Nanobody designs against a Chloroflexota HMA domain-containing protein

Target, an HMA domain-containing protein from Chloroflexota: MNDPCKIKLVQRIISEEENHKKQHAYLSISGLNCPNCATRVRNALINSIGVTDAIIDHADGLGEVTFNPDLIRPANFVEIVSKAGGDGVHSYSAMLIE

Starting nanobody, numbered sequentially along the chain: QVQLQESGGGLVQAGGSLRLSCAASGNISSIATMGWYRQAPGKEREFVASILNSGYTKYADSVKGRFTISRDNAKNTVYLQMNSLKPEDTAVYYCAVGYRFIRRGGRGADYWGQGTQVTVSS

A model of the two together, with the target as the first chain:
């Protein structure tokens, strides 16, 4: 059975340009109902150019995204999270904190 | 290096109130998260409340509606107002800070206070 919540951590190679600047943005995330949902959301974020780290806590529905503000905007993270559940099984949403 | 100074613990009757304070000093300009954890005898340390530098708060279910976390960024001090205290709240309360997000179990905390005892008598 292909369980979408049983996914491996993505290990994307982060470019020198992505590491040039670093900021943190925080998200309130709804719909994290299984232990691997945090991994799905984290993977969706880290796969985006400009995102260099993402830490998701499913118990509190919180996330921290580390990113280069010259390459990606925090508003993009909300959309990325919402699309991470587009498999027809999981539904996520996020709001920027602050 | 960061130093944390907790205060405000003590003995109180059930139904009473206490306010805990934790002042951070040292290399504090990049602190993102401040929080409170507690440990009762024979139990694991548990999350109580946390606050981001933005003012966003989270609470353990067991304390929602009774405890309020707040933060004075100018003083780099976090507070825990504890109302309607119960004997079950008896524990050593620890302040924690992180340069990054602190996850509910305390993972990611960079510094911990030495703790302050809160005892709630019935």
């Amino acid at each position: 059975m292909n369980d979408p919540c049983k996914i491996k951590l993505v290990q994307r190679i982060i470019s020198e340009e992505e590491n040039h600047k670093k900021q943190h943005a925080y998200l309130s995330i709804s719909g994290l109902n299984c232990p691997n949902c945090a991994t799905r959301v984290r993977n969706a974020l880290i796969n985006s150019i400009g995102v260099t780290d993402a830490i998701i806590d499913h118990a509190d529905g919180l996330g921290e995204v580390t990113f280069n503000p010259d390459l990606i905007r925090p508003a993009n993270f909300v959309e990325i999270v919402s699309k991470a559940g587009g498999d027809g099984v999981h539904s996520y949403s996020a709001m920027l904190i602050e | 290096q960061v130093q944390l100074q907790e205060s405000g613990g003590g003995l109180v009757q059930a139904g009473g109130s206490l306010r805990l304070s934790c002042a951070a000093s040292g290399n504090i300009s990049s602190i993102a998260t401040m929080g409170w954890y507690r440990q009762a005898p024979g139990k694991e340390r548990e999350f109580v409340a946390s606050i981001l530098n933005s003012g966003y708060t989270k609470y353990a279910d067991s304390v929602k509606g009774r405890f309020t976390i707040s933060r004075d960024n100018a003083k780099n001090t976090v507070y825990l107002q504890m109302n309607s205290l119960k004997p079950e709240d008896t524990a050593v309360y620890y302040c924690a800070v992180g340069y990054r997000f602190i996850r509910r179990g305390g993972r990611g905390a960079d510094y911990w206070g030495q703790g302050t005892q809160v005892t709630v008598s019935s």

Every structure and outcome here is a computer prediction, and none has been measured.

1. What does L52->M/Y56->F/R100->S do to the starting nanobody, the first parent? Binder L52 touches target Y26 and I97, Y56 touches target L62 and I97, and R100 forms salt bridges with target D53 and E64. Result: The design is a poorer predicted binder, with no reliable placement on the target. Losing the salt bridges is a plausible cause, though the mutations cannot be separated.

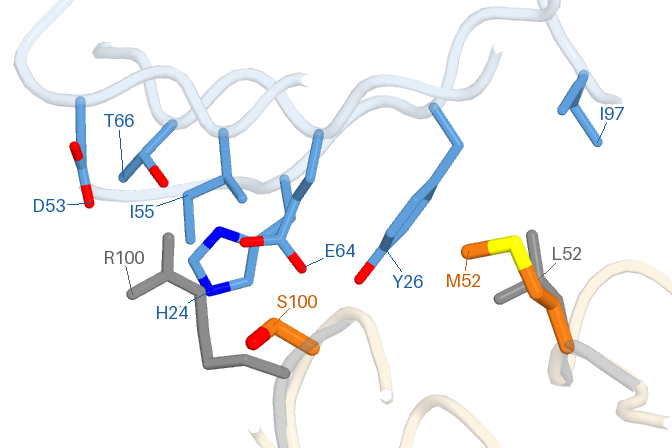
R100->S and L52->M overlaid on the parent's pose near target Y26, D53, E64 and I97, with old side chains gray, new ones orange and target residues blue. Here and below, any dashes link polar atoms that lie close in one sampled model; the text counts only contacts that most of the models share.

2. How does Y56->H/R103->W/R104->T fare? Alongside Y56's hydrophobic contacts, binder R103 lies against target I55 and D57, and R104 forms a salt bridge with target D60. Result: This too is a poorer predicted binder, and its pose is uncertain. Removing two positive charges beside target aspartates may contribute.

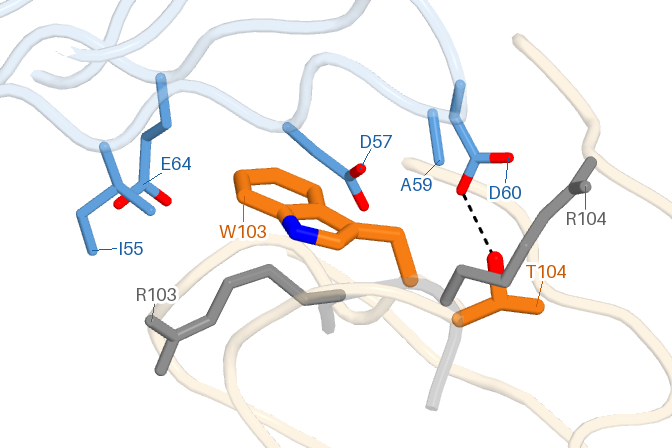
R104->T and R103->W with target I55, D57 and D60.

3. What about S54->D alone? In the binder's CDR2, S54 touches target E98. Result: The mutation gives a poorer predicted binder that finds no dependable pose. The aspartate and the target's glutamate probably repel each other.

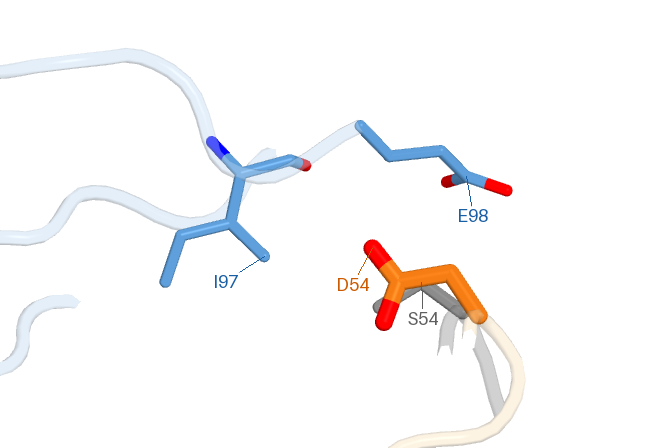
S54->D overlaid on the parent's pose, beside target I97 and E98.

4. What follows from Y56->R/R103->Q? Binder Y56 rests on target L62 and I97, and R103 on target I55 and D57. Result: A poorer predicted binder emerges, without a trustworthy pose. Arginine may suit the hydrophobic patch less well than a ring does, and glutamine gives up a charge near target D57.

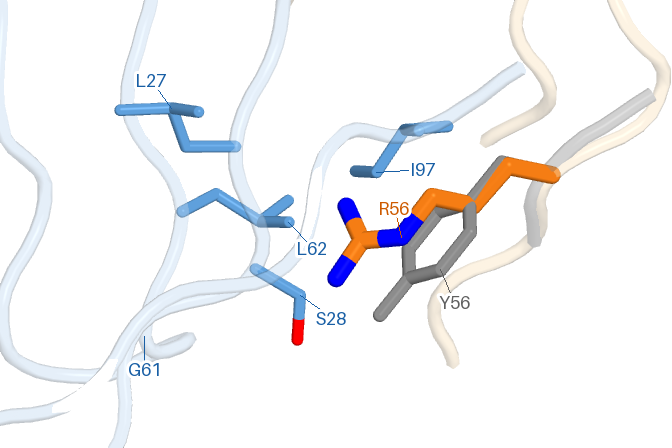
Y56->R overlaid on the parent's pose, near target L62 and I97.

5. What does R104->I do by itself? Binder R104 makes a backbone hydrogen bond to target D57 and a salt bridge with target D60. Result: The design is a poorer predicted binder, with an unresolved pose. Isoleucine cannot form the salt bridge, which this parent may depend on.

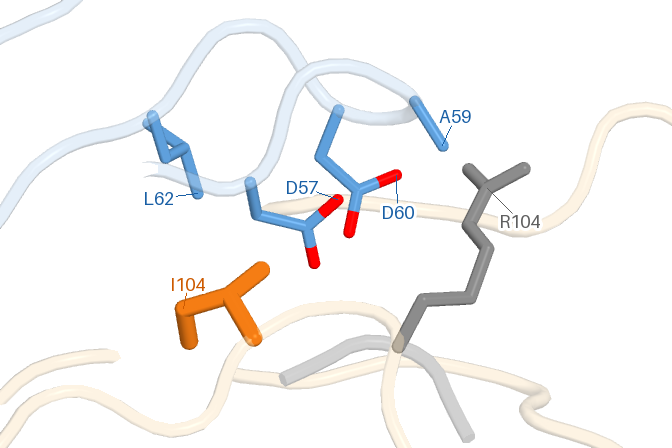
R104->I overlaid on the parent's pose, near target D57, A59 and D60.

6. How does K58->R/F101->L compare? Binder K58 hydrogen-bonds to the backbone of target D60 and touches target L62. Binder F101 contacts target Y26, I55, D57, L62 and E64. Result: This is a far better predicted binder and becomes the parent. R58 forms a salt bridge with target D60. L101 keeps the backbone hydrogen bond to target E64 and sits against target I55, L62 and G63, leaving Y26 and D57. The new charge pair, a closer fit of leucine to the target's strands, or both could explain the gain.

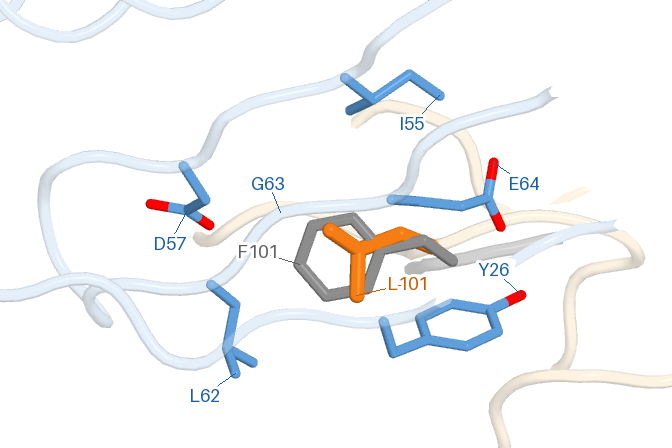
F101->L among target I55, L62, G63 and E64.

7. What happens to design 6 with Y56->F/R100->Y/L101->M? Binder Y56 meets target L62 and I97, R100 pairs with target D53 and E64, and L101 lies between target I55 and L62. Result: A far poorer predicted binder results, and the model cannot place it reliably. Tyrosine's lack of positive charge is a likely factor, though the other mutations may add to the loss.

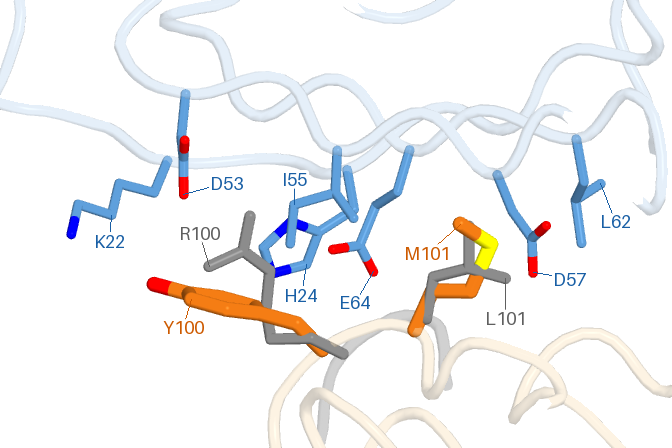
L101->M and R100->Y with target D53, I55, L62 and E64.

8. And with Y56->F/R103->S? Binder Y56 contacts target L62 and I97, while R103 runs along target I55 and D57. Result: The pair makes a poorer predicted binder. F56 keeps the tyrosine's partners, but S103 loses target I55 and only grazes D57. That points to the shortened side chain, without ruling out a role for the missing tyrosine hydroxyl.

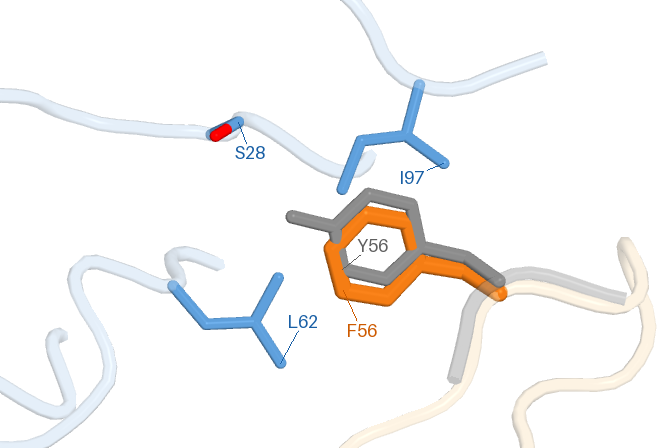
Y56->F beside target S28, L62 and I97.

9. What is the effect of L52->G/R104->E? Binder L52 leans on target Y26 and I97, and R104 touches target A59 and pairs with target D60. Result: The design is a far poorer predicted binder, with no settled pose. Glycine removes a hydrophobic side chain, and glutamate probably turns attraction to D60 into repulsion.

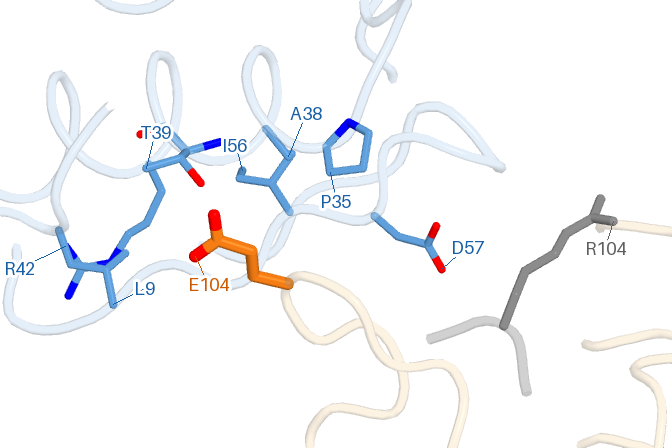
R104->E overlaid on the parent's pose, with target R42, I56 and D57 among the residues drawn.

10. How does L52->R/S54->E fare? Binder L52 contacts target Y26 and I97, while S54 just brushes target I97 and E98. Result: Again the design is a far poorer predicted binder, and its placement is doubtful. Arginine brings charge to a hydrophobic contact, and glutamate may repel target E98, as suspected for aspartate in design 3.

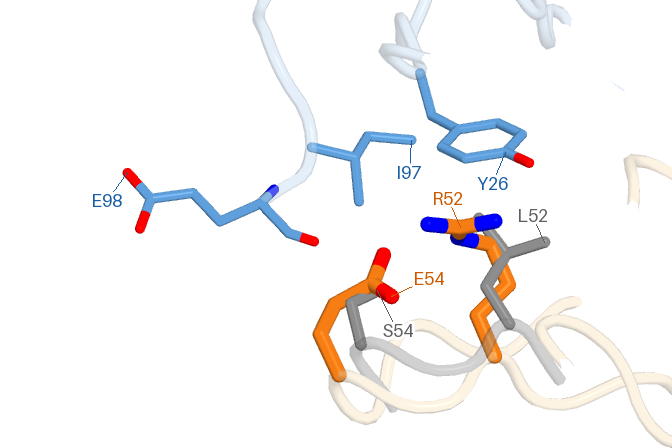
L52->R and S54->E near target Y26, I97 and E98.

11. What does S54->F/G98->A/R104->I do? Binder S54 lightly touches target I97 and E98, binder G98 has no lasting target contact, and R104 pairs with target D60. Result: This better predicted binder is the new parent. F54 lies against target Y26, I97 and E98, while A98 still makes no steady contact. I104 keeps the backbone hydrogen bond to target D57 but loses the salt bridge, and binder R58 packs less against target D60. Since R104->I alone hurt the starting design, the ring's added hydrophobic contact may be compensating, or R58 may have made R104's charge less necessary.

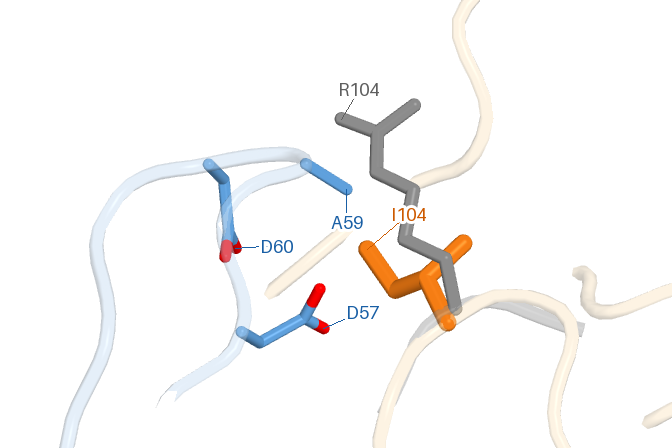
R104->I beside target D57, A59 and D60.

12. What happens to design 11 with L101->H? Binder L101 nestles against target I55, L62, G63 and E64. Result: This single mutation yields a far poorer predicted binder with no credible pose. A polar ring probably fits badly between the target's hydrophobic side chains.

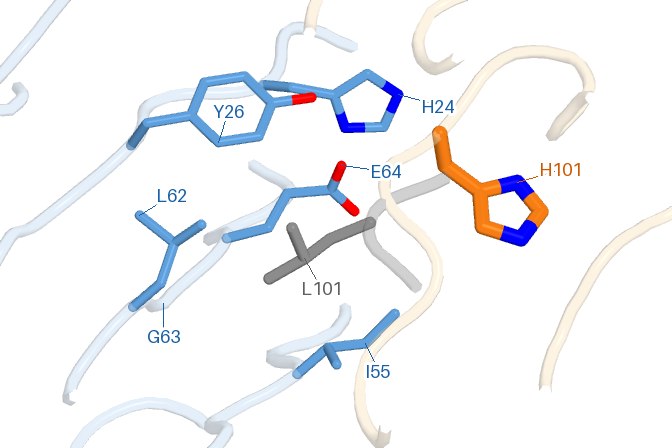
L101->H overlaid on the parent's pose, among target I55, L62, G63 and E64.

13. What about G105->D? Binder G105, in CDR3, has no steady contact with the target. Result: The design is a better predicted binder and takes over as parent. D105 makes no steady contact either, although neighboring I104 now touches target D60. The contacts do not clearly explain the gain; replacing a flexible glycine may influence the loop's shape.

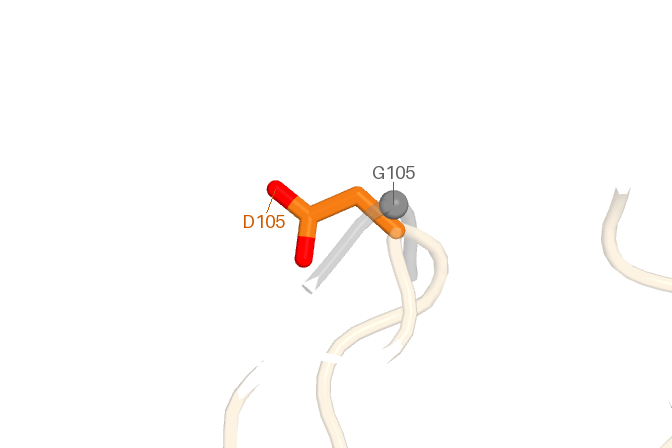
G105->D, with no target residue near enough to draw.

14. What does R100->G do to design 13? Binder R100 forms salt bridges with target D53 and E64, hydrogen-bonds to target T66, and touches target H24 and I55. Result: It leaves a far poorer predicted binder. G100 retains only faint contact with target E64, the pose moves, and binder L101 loses target G63. The arginine appears to anchor CDR3, consistent with the losses when serine or tyrosine replaced it alongside other mutations.

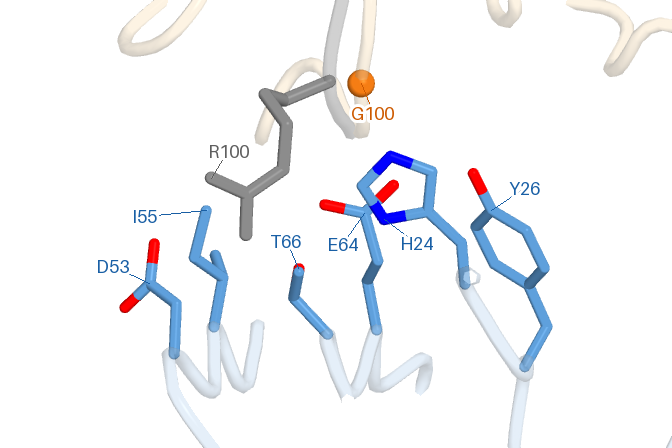
R100->G with target H24, D53, I55, E64 and T66.

15. How does R58->H/L101->F compare? In this parent, binder R58 forms salt bridges with target D57 and D60, and L101 contacts target I55, L62, G63 and E64. Result: The design is a far poorer predicted binder, lacking a reliable pose. Histidine is shorter than arginine and mostly neutral, so it probably cannot keep the bridges. Phenylalanine also undoes part of design 6, leaving the two positions' shares unresolved.

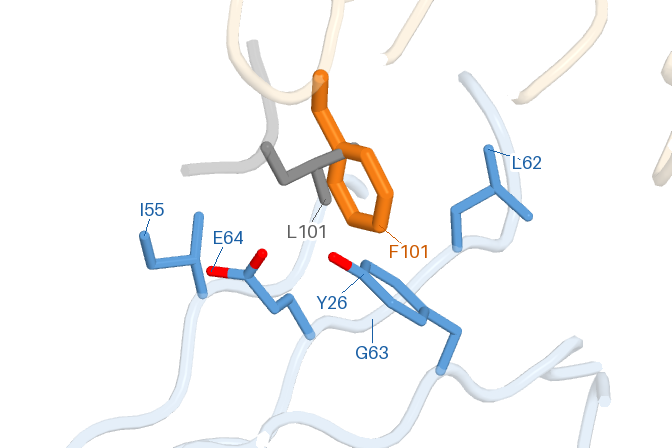
L101->F among target Y26, I55, L62 and E64.

16. What follows from R58->Y/R100->S/R103->W? Binder R58 pairs with target D57 and D60, R100 pairs with target D53 and E64, and R103 lies along target I55 and D57. Result: This is a far poorer predicted binder, whose position on the target remains unclear. Stripping these positive charges from an acidic interface is the likely reason.

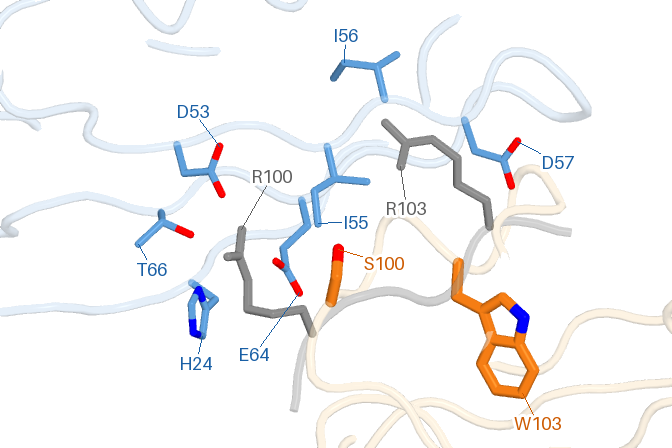
R100->S and R103->W overlaid on the parent's pose, near target D53, I55, D57 and E64.

The best overall is design 13, a far better predicted binder than the start, with a confidently modelled interface. It carries S54->F/K58->R/G98->A/F101->L/R104->I/G105->D.

Final nanobody: QVQLQESGGGLVQAGGSLRLSCAASGNISSIATMGWYRQAPGKEREFVASILNFGYTRYADSVKGRFTISRDNAKNTVYLQMNSLKPEDTAVYYCAVAYRLIRIDGRGADYWGQGTQVTVSS

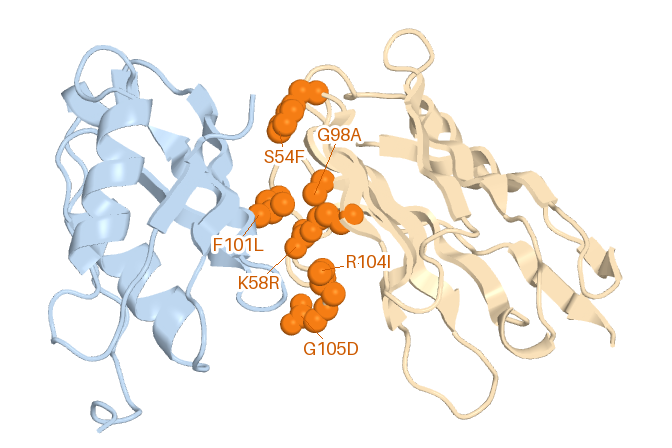
The final complex, with the target pale blue, the binder pale orange and side chains that differ from the start as orange spheres.

What does this target want from a binder? The predictions favor arginines that reach its acidic residues, with hydrophobic side chains covering the nonpolar surface nearby. The clearest evidence is for binder R100, which pairs with target D53 and E64, and binder L101, which sits between target I55 and L62 and hydrogen-bonds through its backbone to E64. Binder R58 pairs with target D57 and D60, and R103 lies along target I55 and D57, though neither position was changed alone.

In CDR2, the predictions favor hydrophobic or aromatic side chains, with binder L52, F54 and Y56 together covering target Y26, L62 and I97. Binder position 104 keeps a backbone hydrogen bond to target D57 with either arginine or isoleucine, but isoleucine is tolerated only alongside other mutations. Aspartate is favored at binder position 105 despite making no steady contact.

The predictions argue against losing the binder's R100, putting histidine at 101, or placing an acid at 54 near target E98. Evidence from combined mutations also disfavors an acid at 104, arginine at 52 or 56, and neutral replacements for R58 or R103.